A phenylalanine on one strand of the target lies at the centre of the site examined here, with other aromatic side chains close by and glycine-rich loops around the edge. The target is a C-type lysozyme inhibitor domain-containing protein from Paracoccaceae, and the binder is a 63-residue, three-helix miniprotein.

Target sequence: MRYLLLSLLLATPALAESQRDGFTCAVLRSCDLQGTCTEGGEGFDLAFLGGGLEVAMNGDHLSPVYDGVLQTAAWESAGRIYQLRFTGDGAGLLTASPVEGSADEAALMTIHCSPE

Starting binder: SSEAAFFNFLVDFVNEVNRNPGDKESFERFREKSIAEFEAIGDEAVLQKVKKILERERERLNQ

Predicted starting complex, target first:
Amino acid sequence: MRYLLLSLLLATPALAESQRDGFTCAVLRSCDLQGTCTEGGEGFDLAFLGGGLEVAMNGDHLSPVYDGVLQTAAWESAGRIYQLRFTGDGAGLLTASPVEGSADEAALMTIHCSPE
Amino acid sequence: SSEAAFFNFLVDFVNEVNRNPGDKESFERFREKSIAEFEAIGDEAVLQKVKKILERERERLNQ
């Protein structure tokens, strides 16, 4: 019995095999609160890992807070709070607002995610 | 397209796991619905990816 337990501990591989599905998310349009919109913008990477998400943005690698009822991911990067809601077929709505400062610096973005 | 459907599946999977954590009955309904959907689409490679993701979660729930 003790030998079998020790053998199992020594023989068990690291089976933390999360299925990872990665996507490149492009910003299609970004609008400010003054109604000024620009086409394009800096994108980010998104991955699905089991029941969670990973985001790579601004050189950061992040695990967003995810709310399954509201279907919203949220994270902080480079002094801004981001909120992402998927709208279907790879599309999404992304908001950014400053952690500190005026809400008038907020941006609303449309995004599209494609397989990496 | 099967690519768009797969992305939607990934979103739905994250939602299911986070909305109904540990609910085996809810997950089994989600699993059956998902498999039927991708069988109807007919992309075998994507169907197998979907099945692997679902089976991994089913195994986790049964531990």

All structures and outcomes below come from computation, and no affinity is measured.

The central phenylalanine is the target's F48, which forms a hydrophobic patch with F23 and F86. The binder lays its first helix across this patch through F7, L10, V11 and V14, while its third helix meets the target loop spanning E17 to Q19. Each mutant is made from the running best, initially the starting design, and compared with it.

## Mutant 1: N15R

The binder's N15, on the first helix, hydrogen-bonds to the target's Y66 and rests against Y66 and Q71. Against the running best, the N15R variant loses on predicted affinity. It has no reliable modelled pose, so its contacts are unknown. Arginine may be too long to reproduce asparagine's close polar fit.

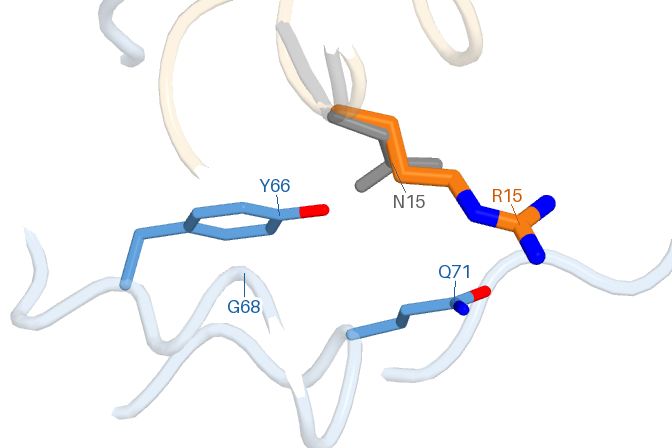
N15R beside the target's Y66, G68 and Q71, with the old side chain in gray, the new one in orange and target residues in blue. Here and below, any dashes link polar atoms that lie close in one sampled model; only those that persist from model to model count as bonds in the text.

## Mutant 2: F6Y and N18H

Near opposite ends of the first helix, F6 lies against the target's D21, and N18 touches Y66 while hydrogen-bonding to the backbone of G51. Predicted affinity for the double mutant goes up sharply, and it becomes the running best. H18 keeps the asparagine's contacts, while Y6 adds a hydrogen bond to D21. A hydroxyl suits a carboxylate better than a bare ring edge does, although this comparison cannot apportion the gain between the substitutions.

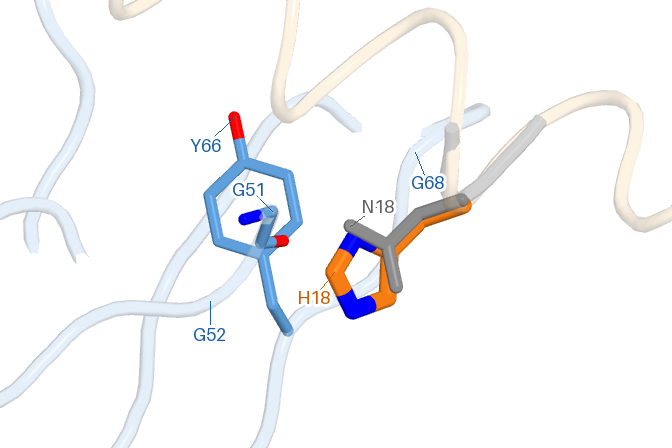
N18H with the target's G51, G52, Y66 and G68.

## Mutant 3: L10F and V11T

Both positions face the hydrophobic patch, L10 touching the target's D21, F23 and F48, and V11 touching F48 and F86. With L10F and V11T in place, the binder is predicted to underperform the running best by a wide margin. No dependable pose emerges. The larger ring may crowd the patch, or threonine may bring an unpartnered hydroxyl into it.

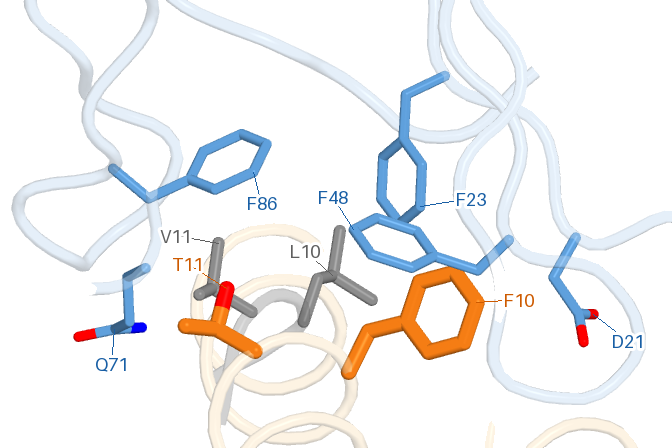
L10F and V11T among the target's D21, F23, F48 and F86.

## Mutant 4: Y6F

This substitution removes the hydroxyl through which the binder's Y6 bonds to the target's D21, leaving H18 in place. Assessed computationally, the binder falls far short of the running best. F6 still lies against D21, but the hydrogen bond is gone. Because nothing else is substituted, this implicates the hydroxyl as a major contributor to the gain in mutant 2.

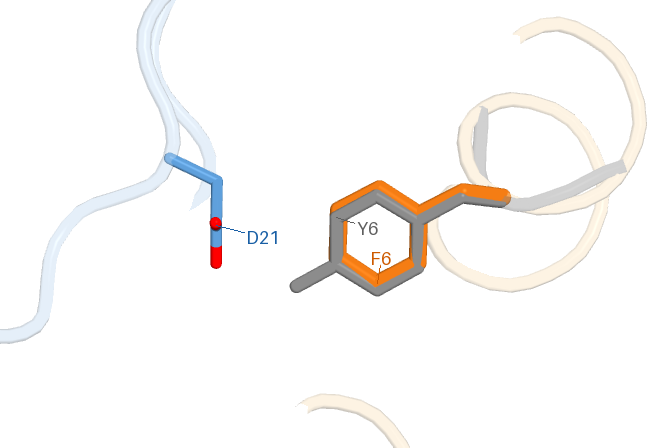
Y6F next to the target's D21.

## Mutant 5: N8D

The binder's N8 hydrogen-bonds to both the side chain and the backbone of D89, in a target loop. In terms of predicted binding, N8D is a step backward from the running best. D8 keeps the backbone bond and touches G88, but loses the side-chain bond, and the binder's A4 no longer contacts D89. Replacing an amide donor with a carboxylate sets like charges close together, which probably explains the loss.

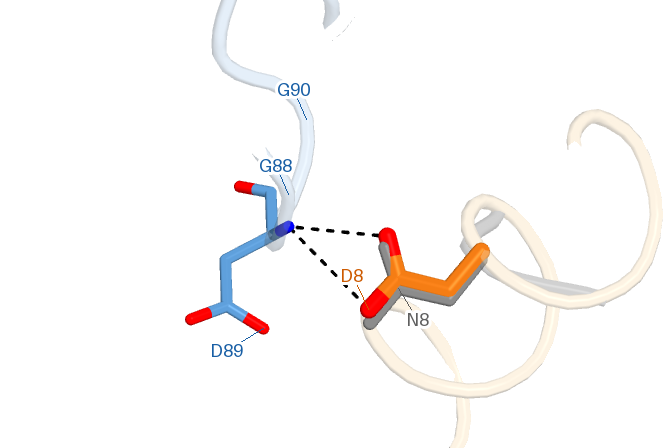
N8D alongside the target's G88, D89 and G90.

## Mutant 6: E3A and V17L

Toward the ends of the first helix, E3 rests on the target's P115 and V17 only grazes G51. Against the running best, this variant loses heavily on predicted affinity. Its placement on the target is uncertain, and such peripheral contacts do not readily explain a loss of this size.

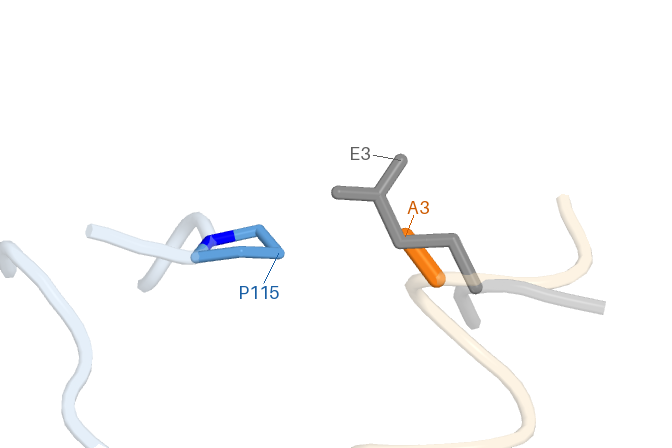
E3A near the target's P115.

## Mutant 7: V14F and N15A

The binder's V14 sits against the target's F48, G51 and Y66, and its neighbour N15 bonds to Y66 and touches Q71. Predicted affinity for the variant drops steeply, and the complex cannot be modelled with confidence. Phenylalanine may overfill the valine's space, and alanine cannot supply the side-chain hydrogen bond, so either could be responsible.

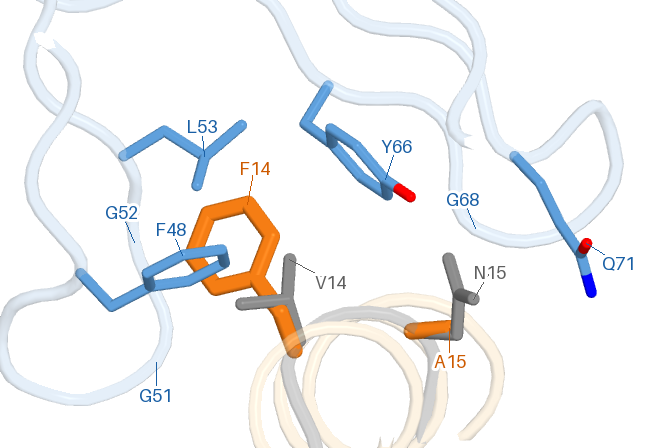
V14F and N15A laid onto the earlier design's pose, near the target's F48, G51, Y66 and Q71.

## Mutant 8: R19A and R56E

The binder's R19, at the end of the first helix, touches the target's G68. Its R56, on the third helix, bonds to the backbone of the target's E17 and contacts S18. With both arginines replaced, the binder is predicted to outperform the running best, and takes its place. A19 still touches G68, whereas E56 only brushes the target loop from E17 to Q19. Neither arginine appears essential, but the contacts do not account for the gain or assign it to one substitution.

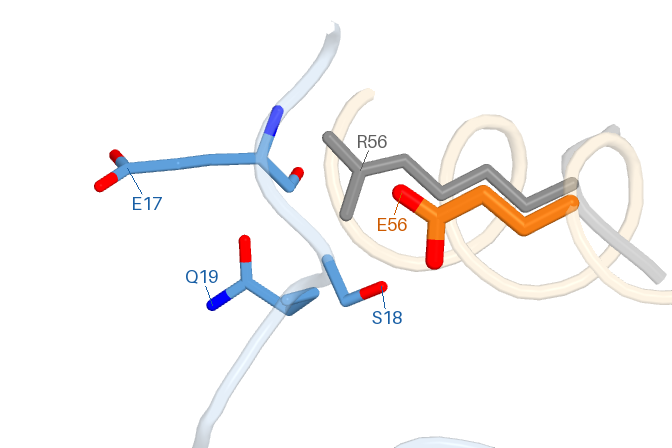
R56E facing the target's E17, S18 and Q19.

## Mutant 9: N8L and V11E

The binder's N8 bonds to the target's D89, and V11, one turn along, lies on F48 and F86. In the computed assessment, the double mutant performs much worse than the running best, with no trustworthy pose. The substitutions invert the local chemistry, putting a hydrocarbon opposite an acid and a charge opposite aromatic rings. Both are plausible liabilities.

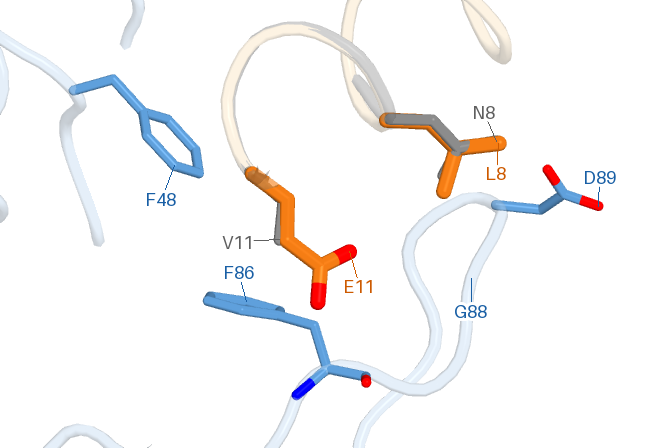
V11E and N8L superimposed on the earlier design's pose, with the target's F48, F86, G88 and D89.

## Mutant 10: L10Y

Here the binder's L10, which contacts the target's D21, F23 and F48, is changed alone. For predicted binding, L10Y is a large step backward from the running best. The model does not settle on a convincing pose. Together with mutant 3, this suggests that an aromatic ring fits poorly in the leucine's space, even one whose hydroxyl might in principle reach D21.

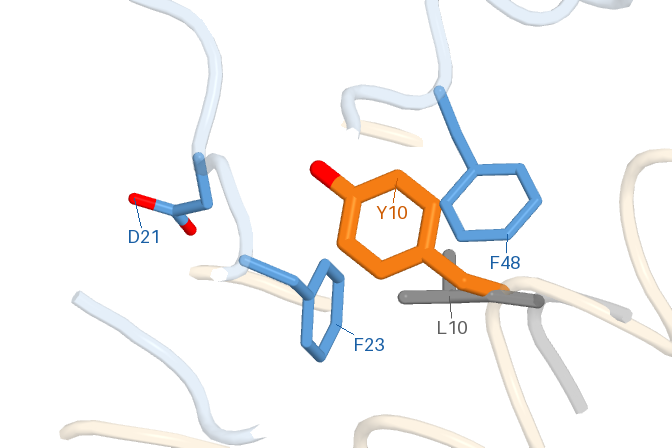
L10Y against the target's D21, F23 and F48.

## Mutant 11: L10V and V14K

The binder's L10 and V14 both touch the target's F48, with L10 also reaching D21 and F23, and V14 reaching Y66. Against the running best, the variant loses by a wide margin on predicted affinity. Its binding geometry is unresolved. Valine may be too short to fill the leucine's place, and lysine would bring a charge to the aromatic surface, but the two effects cannot be separated.

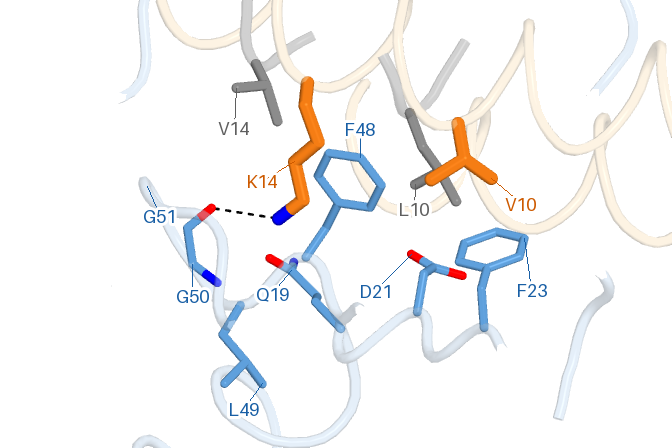
V14K and L10V with the target's D21, F23, F48 and G51.

## Mutant 12: F27L

F27 lies on the binder's second helix and has no persistent contact with the target. Predicted affinity for the F27L variant goes up, making it the running best. L27 also stays clear of the target, but on the third helix K52 now touches the target's Q19 and E56 hydrogen-bonds to that residue's backbone. The effect is presumably indirect, perhaps a repacking of the helices that seats the third one better.

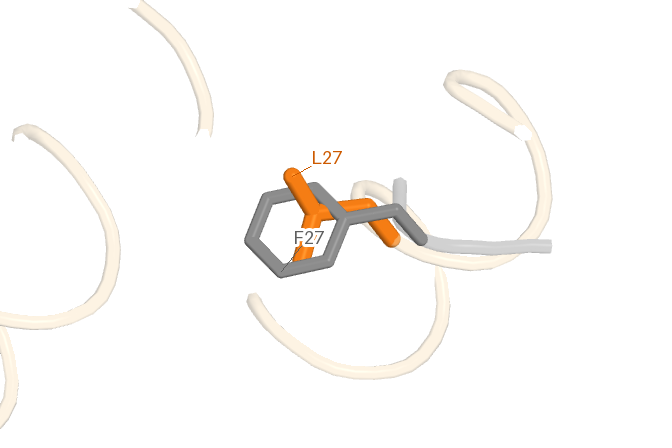
F27L, with no target residue near enough to be drawn.

## Mutant 13: V17P and E57Q

The binder's V17 makes glancing contact with the target's G51, and E57, on the third helix, has no consistent contact. With V17P and E57Q in place, the binder is predicted to underperform the running best badly. No credible pose is obtained. Proline lacks a backbone amide hydrogen and could distort the main binding helix, though E57Q may also contribute.

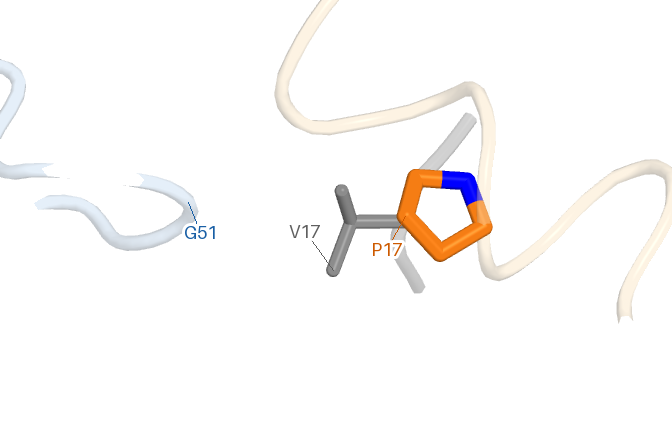
V17P near the target's G51.

## Mutant 14: Y6F and K49A

The binder's Y6 bonds to the target's D21, and K49, on the third helix, rests against the target's Q19. Assessed in the model, this binder lags far behind the running best. F6 touches D21 without bonding to it, A49 scarcely reaches Q19, and the binder's E3 loses contact with P115. Since Y6F alone is costly in mutant 4, the result need not imply an important role for K49.

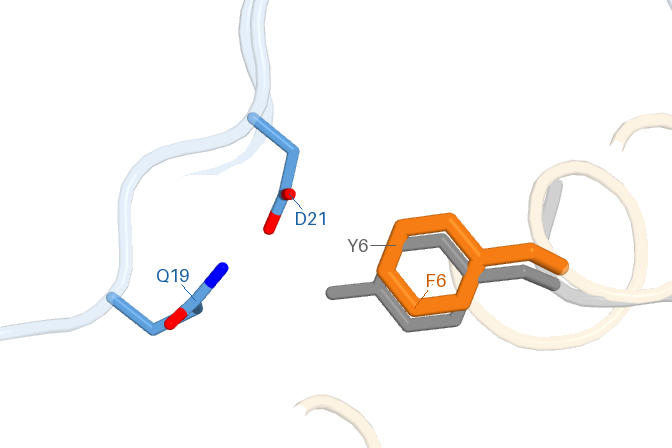
Y6F with the target's Q19 and D21.

## Mutant 15: A19F

The binder's A19 touches the target's G68 at the edge of the site. In terms of predicted binding, A19F is a major setback relative to the running best. F19 lies on the target's V69 instead. On the third helix, K49 and K52 both lose the target's Q19, and K52 loses a hydrogen bond to the backbone of E17. The rigid ring may shift the whole binder, gaining a local contact at the expense of distant ones.

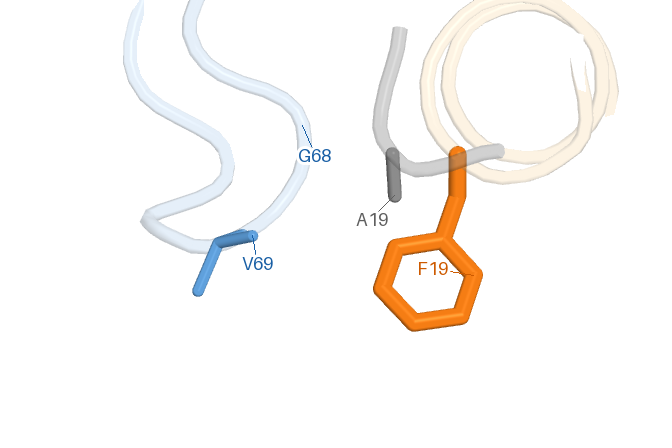
A19F beside the target's G68 and V69.

## Mutant 16: N15E and V17I

The binder's N15 bonds to the target's Y66 and touches Q71, while V17 just reaches G51. Against the running best, the variant suffers a large loss in predicted affinity. E15 bonds to both Y66 and Q71, I17 sits more firmly on G51, and the binder's F7 gains contact with L46. However, the binder's H18 loses its bond to the G51 backbone and E3 leaves P115. The larger side chains may displace the helix, and the added contacts evidently do not compensate.

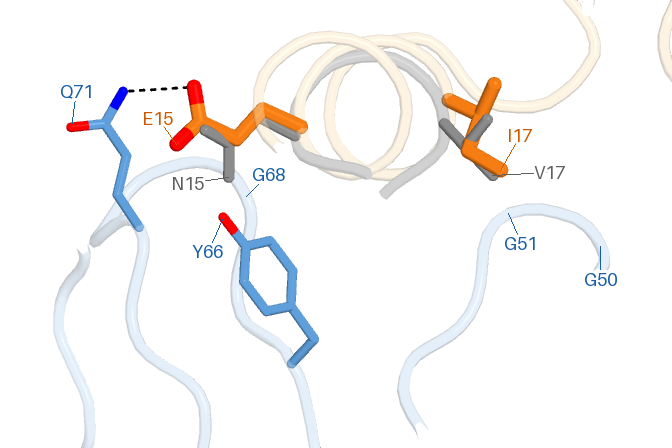
N15E and V17I with the target's G50, G51, Y66 and Q71.

## The resulting design

The best design overall is mutant 12, which carries F6Y, N18H, R19A, F27L and R56E. Its predicted binding is far better than that of the starting design, and its interface is modelled with confidence.

Final binder: SSEAAYFNFLVDFVNEVHANPGDKESLERFREKSIAEFEAIGDEAVLQKVKKILEEERERLNQ

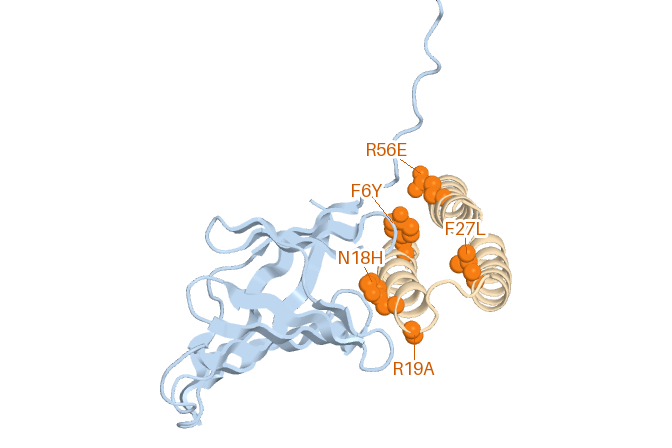
The whole final complex, with the target in pale blue, the binder in pale orange and side chains that differ from the start as orange spheres.

## What the target wants from a binder

The predictions favor a helix that covers the target's F23, F48 and F86 with closely fitting hydrophobic side chains, here F7, L10, V11 and V14. Leucine is preferred to tyrosine at binder position 10. Every other mutant altering positions 10, 11 or 14 also fares much worse, although these carry paired substitutions, and F7 is never varied.

Around that core, the predictions favor neutral hydrogen-bonding side chains. The clearest case is the binder's Y6 opposite the target's D21, followed by N8 opposite D89. Asparagine remains the best tested choice at position 15, facing Y66, and H18 maintains a bond to the G51 backbone. Alanine suffices at binder position 19. The third helix adds contacts with the target loop from E17 to Q19, apparently helped from a distance by L27.

The changes to avoid, on these predictions, are losing the Y6 hydroxyl, placing an acid beside the target's D89, and introducing an aromatic ring at binder position 19. Extra bulk or charge over the hydrophobic patch also looks unfavorable, as does replacing the binder's V17, though every loss at that position involves a second substitution.